# Changing a nanobody against a Pseudomonas cupin protein

The target is a cupin type-2 domain-containing protein from Pseudomonas.

Target sequence: MNAYSITRKADAHFKNEYGCRFARYLPWNKQEPSNNGAALSVIAAGEQSHAHAHDEYEFFYVCSGTGIFWVQDRSEMIQAGDAIWVQPNTQHYFQNVSSTAILEVFSVWSTEKTGVDA

Starting nanobody, numbered sequentially along its chain: QVQLVESGGGLVQPGGSLRLSCAASGSLSDFNHIGWYRQAPGEQRESVASMLFSGSIRYADSVKGRFTISRDNAKNTVALQMNSLKPEDTAVYYCHAIRVEGDKLSEYWGQGTQVTVSS

Structure prediction before any mutation:
């Protein structure tokens, strides 16, 4: 296992997932799935990610663009530089309200480790 | 200066209908996103229905099948048809719009119109 890894944005593997172009950066060693992940989501003009809820804590950073962060029936306007933290099992998605620009959101997610071994 | 003006609110019995209208001082085609929010006393403001510039429409789960958002380009208005009204629909309803110019997002709010559903 190398001490570090770099994924250049130009070489990132984007695929259609969650209603957007989605590139996973973690796990950095590309071995077995872990309870942590990180990705870049690119949402095209006028598009939105799929609404979902999951059992991970998730942190988002808006890298570029503007949009609406939908959390259940509430909305928050977001722009580049905004940071968002979402508790597990909270339905959310991003909507790109620009007709011309992409919305880029970096995310990191993890599950909270229990203190009990089975 | 963008102005949004709501009309059509009022008192109605449970099961009744109301139609709200939002008039904009500029062209509706200038907005990237337009819709309706509501706020009951002591509650946070919540989205009811909205329309993206592409024509995509969103409804809150609590109003799906009962409310319909529509746009009348000839009248330059956005309407909310509210059917099968329930006491829990009682709120001030606000017209809301977003304009995006480059990387700048601007929000506009109307003054609100009261909807009261009571026997």
């Amino acid at each position: 296992m190398n001490a570090y890894s770099i994924t250049r944005k130009a070489d990132a593997h984007f695929k259609n997932e969650y209603g957007c172009r989605f590139a996973r950066y973690l796990p950095w060693n590309k071995q077995e799935p872990s309870n942590n992940g990180a990705a870049l989501s690119v949402i095209a003009a006028g598009e939105q990610s799929h609404a979902h809820a999951h059992d991970e804590y998730e942190f988002f950073y808006v890298c570029s663009g503007t949009g609406i962060f939908w959390v259940q029936d509430r909305s928050e306007m977001i722009q580049a530089g905004d940071a968002i933290w979402v508790q597990p099992n909270t339905q959310h998605y991003f909507q790109n309200v620009s007709s011309t620009a992409i919305l880029e959101v970096f995310s990191v997610w993890s599950t909270e480790k229990t203190g009990v071994d089975a | 200066q963008v102005q949004l003006v709501e009309s059509g609110g009022g008192l109605v019995q449970p099961g009744g209908s109301l139609r709200l209208s939002c008039a904009a001082s500029g062209s509706l085609s200038d907005f990237n996103h337009i819709g309706w929010y509501r706020q009951a006393p002591g509650e946070q403001r919540e989205s009811v229905a909205s329309m993206l510039f592409s024509g995509s429409i969103r409804y809150a789960d609590s109003v799906k099948g009962r409310f319909t958002i529509s746009r009348d380009n000839a009248k330059n208005t956005v309407a909310l048809q509210m059917n099968s009204l329930k006491p829990e629909d009682t709120a001030v309803y606000y017209c809301h719009a977003i304009r995006v110019e480059g990387d700048k997002l601007s929000e506009y709010w109307g003054q609100g119109t009261q909807v009261t559903v009571s026997s």

All structures and binding effects here are computed rather than measured.

## Arg58Trp

With the starting nanobody as the reference, what does Arg58Trp in CDR2 do? Predicted affinity is far lower. The arginine lies against target Trp70, forms a salt bridge with Asp73 and hydrogen-bonds to Tyr93. Tryptophan offers a broad surface but no positive charge, which may explain the loss. The mutant cannot be reliably placed on the target, so its new contacts are unknown.

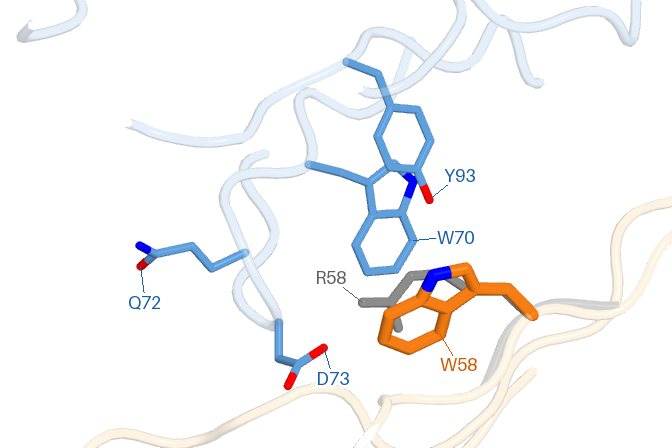
Arg58Trp laid onto the reference pose, with the old side chain gray, the new one orange, and target Trp70, Gln72, Asp73 and Tyr93 blue. Dashes in these pictures mark polar contacts in a single prediction; some don't hold up in repeat predictions, and the text doesn't count them.

## Leu52Asn, Arg58Lys and Glu107Arg

How do Leu52Asn and Arg58Lys in CDR2 fare alongside Glu107Arg in CDR3? They give much lower predicted affinity and no dependable binding arrangement. In the reference, Leu52 rests on target Gly46 and Val97, and Glu107 on target Met77. Asparagine is more polar than leucine, lysine lacks arginine's flat hydrogen-bonding head, and position 107 reverses charge. Any of these could contribute.

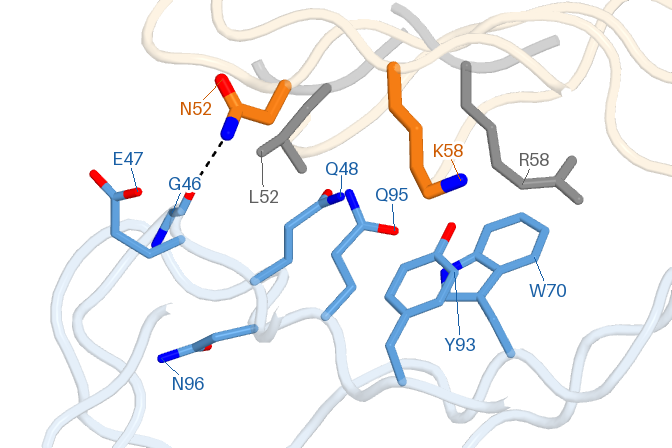
Leu52Asn and Arg58Lys near target Gly46, Trp70 and Tyr93.

## Asn32Lys, His96Asn and Asp103Glu

What about Asn32Lys in CDR1 with His96Asn and Asp103Glu in CDR3? Predicted affinity falls sharply, and the complex becomes uncertain. Binder Asn32 sits against target Val97 and hydrogen-bonds to its backbone, whereas His96 and Asp103 only graze target Met77 and Thr66, respectively. A long lysine may be unable to reproduce that bond, though its effect is not isolated.

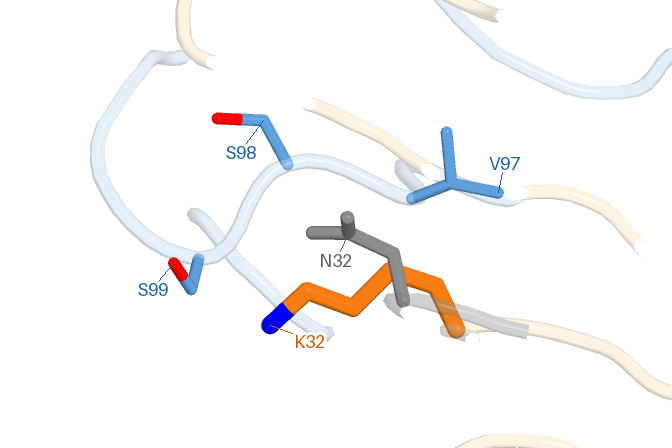
Asn32Lys beside target Val97, Ser98 and Ser99.

## Val100Leu

Does Val100Leu in CDR3 make a difference? Yes, predicted affinity is far lower. The valine nestles against Val97 and Ser98 in a target loop. Leucine is also hydrophobic but reaches farther, so shape may matter here. With no trustworthy model of the mutant complex, crowding remains an inference.

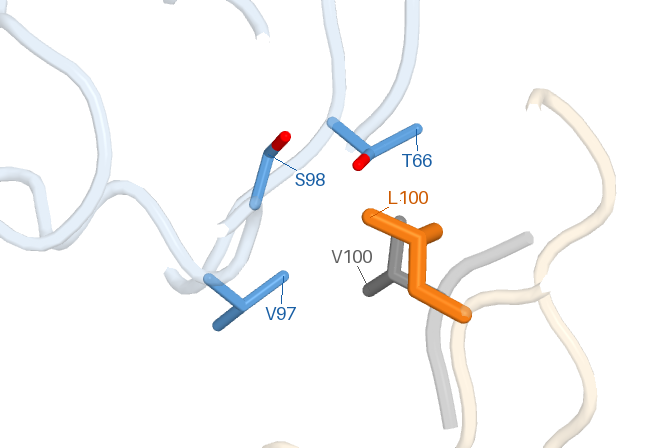
Val100Leu with target Thr66, Val97 and Ser98.

## Ser50Tyr, Leu52Pro and Phe53Pro

What follows from Ser50Tyr, Leu52Pro and Phe53Pro, all in CDR2? The mutant has much lower predicted affinity, and its placement is unresolved. Binder Leu52 and Phe53 together cover target Gly46 and the loop from Val97 to Ser99, while Ser50 brushes target Trp70. Consecutive prolines remove much of that hydrophobic surface and could distort CDR2, and tyrosine may not fit where serine does.

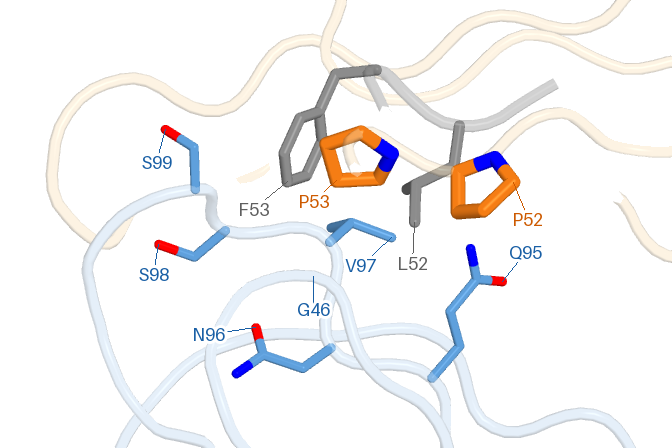
Leu52Pro and Phe53Pro facing target Gly46, Val97, Ser98 and Ser99.

## Phe53Leu, Arg58Asn and Val100Ile

Where do Phe53Leu and Arg58Asn in CDR2, plus Val100Ile in CDR3, leave the design? Predicted affinity ends up far lower, without a credible bound structure. Positions 53 and 100 stay hydrophobic but change shape beside target Ser98. Asparagine, short and neutral, cannot keep the salt bridge to target Asp73, a plausible but unseparated cause.

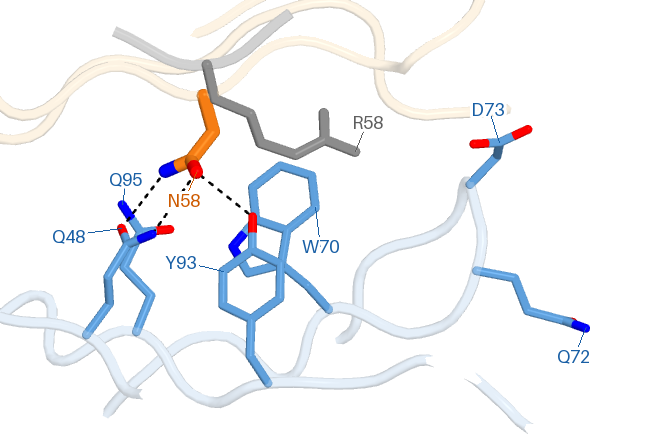
Arg58Asn near target Trp70, Asp73 and Tyr93.

## Glu107Tyr

How does the nanobody respond to Glu107Tyr in CDR3? Its predicted affinity is much lower. The glutamate lies along Met77 on a target strand. Aromatic rings often pair well with methionine, and the mutant's position is too uncertain to inspect, so the contacts do not explain this result.

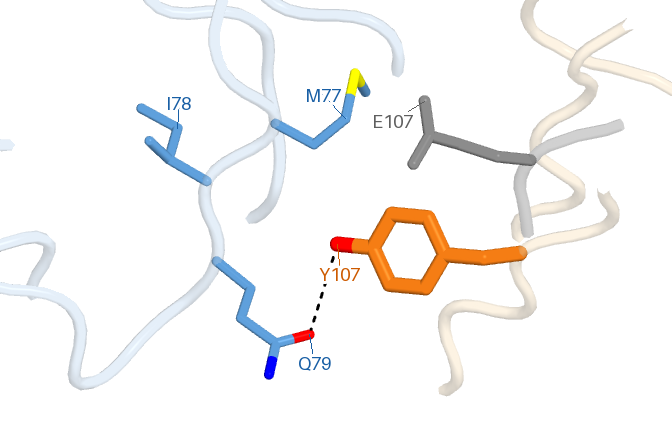
Glu107Tyr beside target Met77, Ile78 and Gln79.

## Phe53Ile, Arg58Glu and His96Lys

What happens with Phe53Ile and Arg58Glu in CDR2 and His96Lys in CDR3? Predicted affinity drops steeply, leaving no clear binding geometry. In the reference arrangement, Glu58 would face target Asp73, replacing attraction with likely repulsion. Losing the ring at position 53 or adding a charge near target Met77 could also matter.

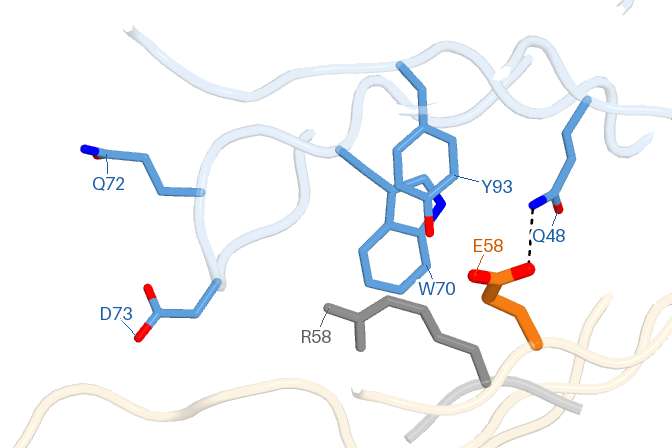
Arg58Glu with target Trp70, Gln72, Asp73 and Tyr93.

## Arg58Lys, Leu105Val and Glu107Gly

What if Arg58Lys in CDR2 accompanies Leu105Val and Glu107Gly in CDR3? The result is far lower predicted affinity, with no reliable new contacts to read. Binder Leu105 touches target Thr66 and shares Met77 with Glu107, so shortening both may uncover the methionine. Lysine may also be a poor substitute for arginine despite keeping its charge.

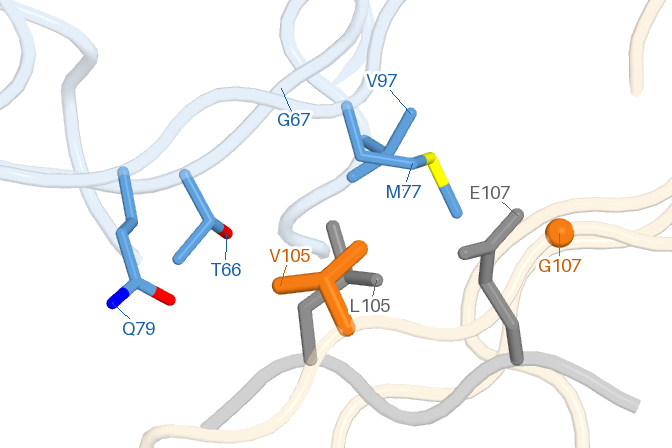
Leu105Val and Glu107Gly near target Thr66, Met77 and Gln79.

## Ser54Asn

What is the effect of Ser54Asn in CDR2? Predicted affinity is higher, and this mutant becomes the reference. Serine makes no lasting contact, whereas asparagine hydrogen-bonds to the backbone of target Gly46. The longer amide seems to reach a loop that binder Leu52 and Phe53 already touch, adding a bond without sacrificing a contacting side chain.

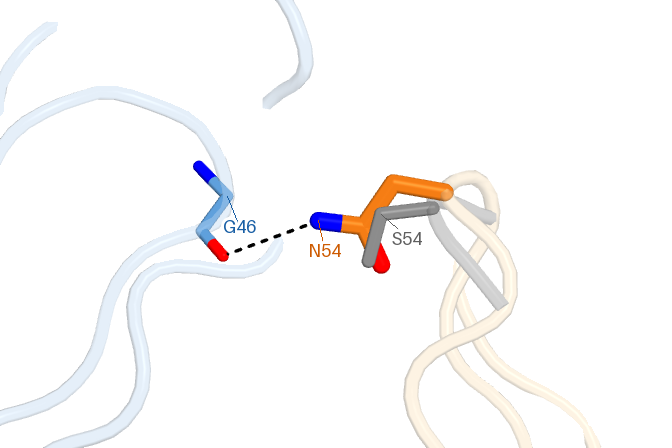
Ser54Asn beside target Gly46.

## Ile98Tyr

With Asn54 carried forward, how does Ile98Tyr in CDR3 fare? Predicted affinity is far lower, and the mode of binding becomes unclear. The isoleucine sits on target Ile68 and Met77, a hydrophobic patch on the strands. Tyrosine's rigid ring and polar hydroxyl may suit that space poorly.

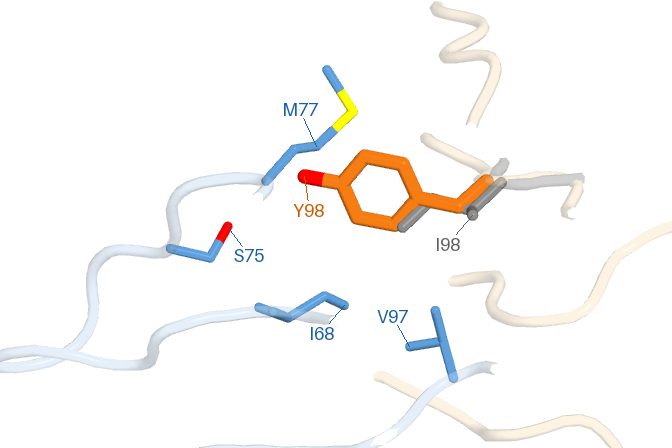
Ile98Tyr with target Ile68, Ser75, Met77 and Val97.

## Phe53Asn, Arg58Ile and Asp103His

What comes of Phe53Asn and Arg58Ile in CDR2 with Asp103His in CDR3? Together they yield much lower predicted affinity and no convincing complex. In the current reference, Arg58 also hydrogen-bonds to the backbone of target Gln72. Isoleucine's side chain can make none of arginine's polar contacts, and Asn53 gives up an aromatic surface, so both are suspects.

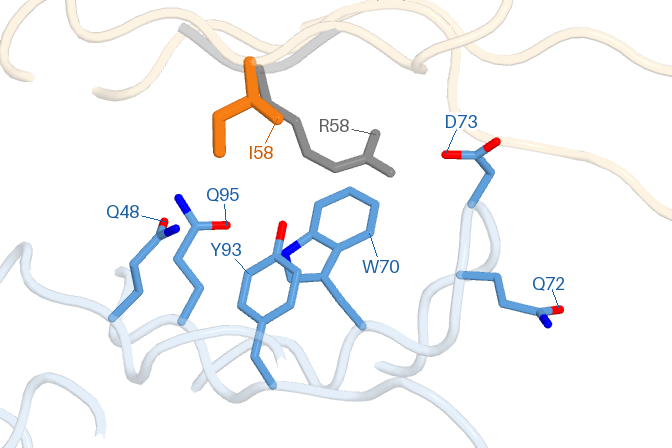
Arg58Ile laid onto the reference pose, near target Trp70, Gln72, Asp73 and Tyr93.

## His33Leu, Phe53Met and Leu105Ile

How do His33Leu, Phe53Met and Leu105Ile, one in each CDR, work out? Predicted affinity is far lower, and the mutant cannot be positioned with confidence. In the reference, His33 meets target Ile68 and Val97, while Leu105 meets target Thr66, Gly67 and Met77. All the replacements are hydrophobic, suggesting that hydrophobicity alone does not preserve the fit.

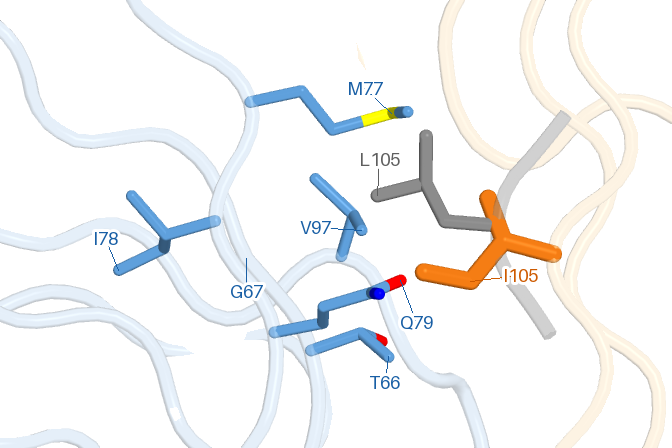
Leu105Ile beside target Thr66, Gly67 and Met77.

## Lys104Val

Does Lys104Val in CDR3 make a difference? Predicted affinity is about the same, so the reference keeps its lysine. Neither side chain holds a steady contact with the target, which probably explains why removing the charge matters little.

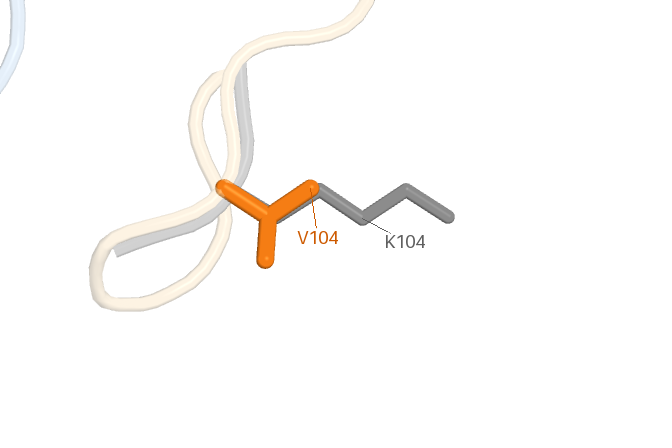
Lys104Val, with no target residue close enough to draw.

## Lys104Val, Leu105Gly and Ser106Thr

What if Lys104Val is joined by its CDR3 neighbors Leu105Gly and Ser106Thr? The combination has higher predicted affinity, and all three changes join Asn54 in the reference. Position 105 trades leucine's side-chain contacts for a backbone hydrogen bond to target Gln79. Previously without steady contacts, position 104 now skims target Thr66 and Gln79, and position 106 target Met77. Elsewhere, binder Phe53 gains contact with target Val97, and Val100 with target Thr66.

Glycine's flexibility may let the loop settle in a way that valine or isoleucine at 105 would not. Still, neither Gly105 nor Thr106 is tested alone, so the credit belongs to the group.

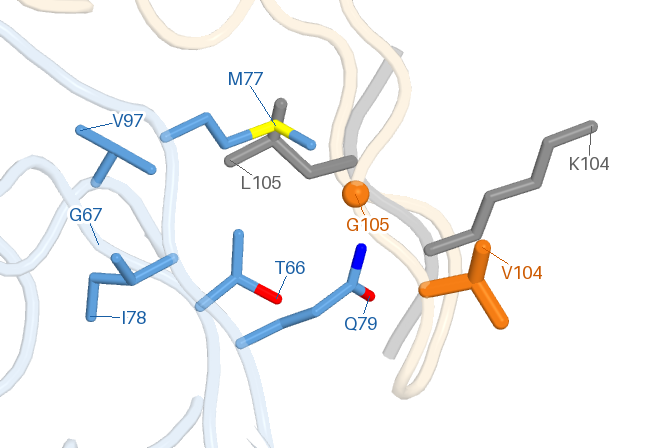
Leu105Gly and Lys104Val near target Thr66, Met77 and Gln79.

## Ile57Thr

What does Ile57Thr in CDR2 do to this reference? It leaves predicted affinity essentially unchanged and is not kept. Neither residue engages the target consistently. The hydrogen bond from binder Asn54 to target Gly46 disappears in this model, a caution against treating that bond as indispensable.

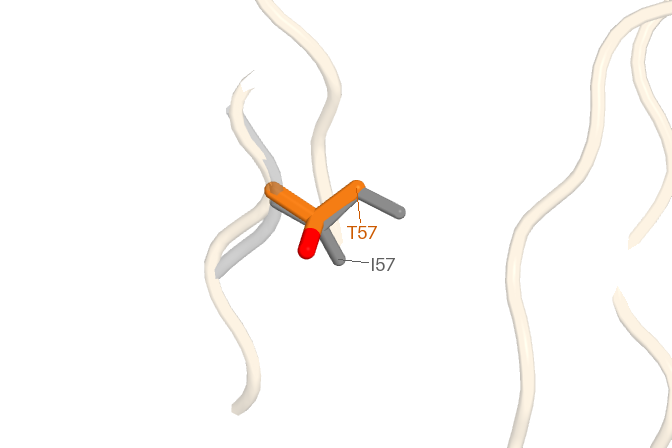
Ile57Thr, with no target residue near enough to show.

## Ser50Asn, Asn54Leu and Asp103Tyr

How do Ser50Asn and Asn54Leu in CDR2 combine with Asp103Tyr in CDR3? Predicted affinity is much lower, so the reference stands. Asn50 sits more fully against target Trp70. Tyr103, replacing a marginal contact, lies on target Ser64, Gly65 and Ala101 and makes a backbone hydrogen bond to Thr66. Binder Leu52, Val100 and Gly105 also gain contacts.

However, Leu54 loses the hydrogen bond to target Gly46, Leu52 leaves that glycine, and Arg58 loses its bond to target Gln72. These losses may outweigh the gains, though no single change can be blamed.

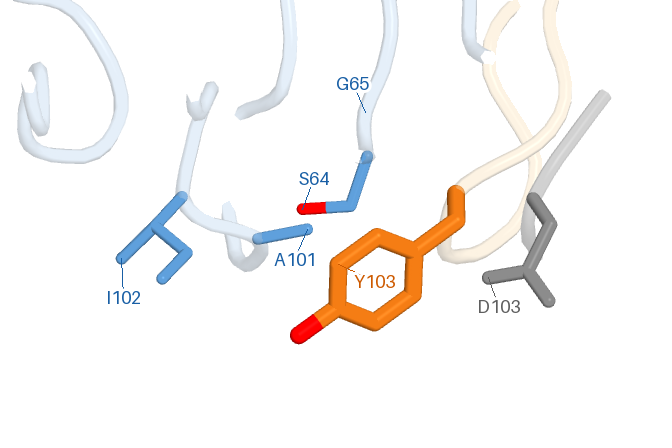
Asp103Tyr with target Ser64, Gly65, Ala101 and Ile102.

## What this target wants from a binder

The best design carries Ser54Asn, Lys104Val, Leu105Gly and Ser106Thr. Its predicted affinity is far higher than the starting nanobody's, and its interface is modelled with confidence.

Final sequence: QVQLVESGGGLVQPGGSLRLSCAASGSLSDFNHIGWYRQAPGEQRESVASMLFNGSIRYADSVKGRFTISRDNAKNTVALQMNSLKPEDTAVYYCHAIRVEGDVGTEYWGQGTQVTVSS

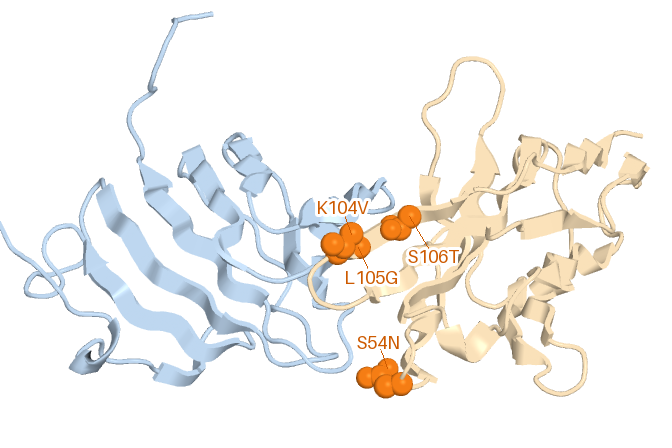
The final complex, with the target pale blue, the binder pale orange and the side chains that differ from the start as orange spheres.

In CDR2, the predictions favor arginine at 58, whose charge and flat head suit target Trp70, Gln72, Asp73 and Tyr93. Every mutant replacing it has far lower predicted affinity, although only tryptophan is tested alone. They also favor hydrophobic Leu52 and Phe53 over the target loops around Gly46 and Val97, with a hydrogen-bonding asparagine at 54.

In CDR3, they favor compact, branched side chains: Ile98 on target Ile68 and Met77, and Val100 on target Thr66 and Val97. Glu107 stays beside target Met77, and Val104, Gly105 and Thr106 come as a set that brings the binder's backbone to target Gln79.

CDR1 retains Asn32, bonded to the backbone of target Val97, and His33 against target Ile68. Framework residues Tyr37, Gln44 and Ser47 hydrogen-bond to target Ser75, Arg74 and Asp73, respectively, but no alternatives are tested there.

The predictions argue against larger side chains such as tyrosine at 98 or 107 and leucine at 100, and against replacing several well-seated side chains at once. They favor preserving that core and adding hydrogen bonds from the loop positions beside it.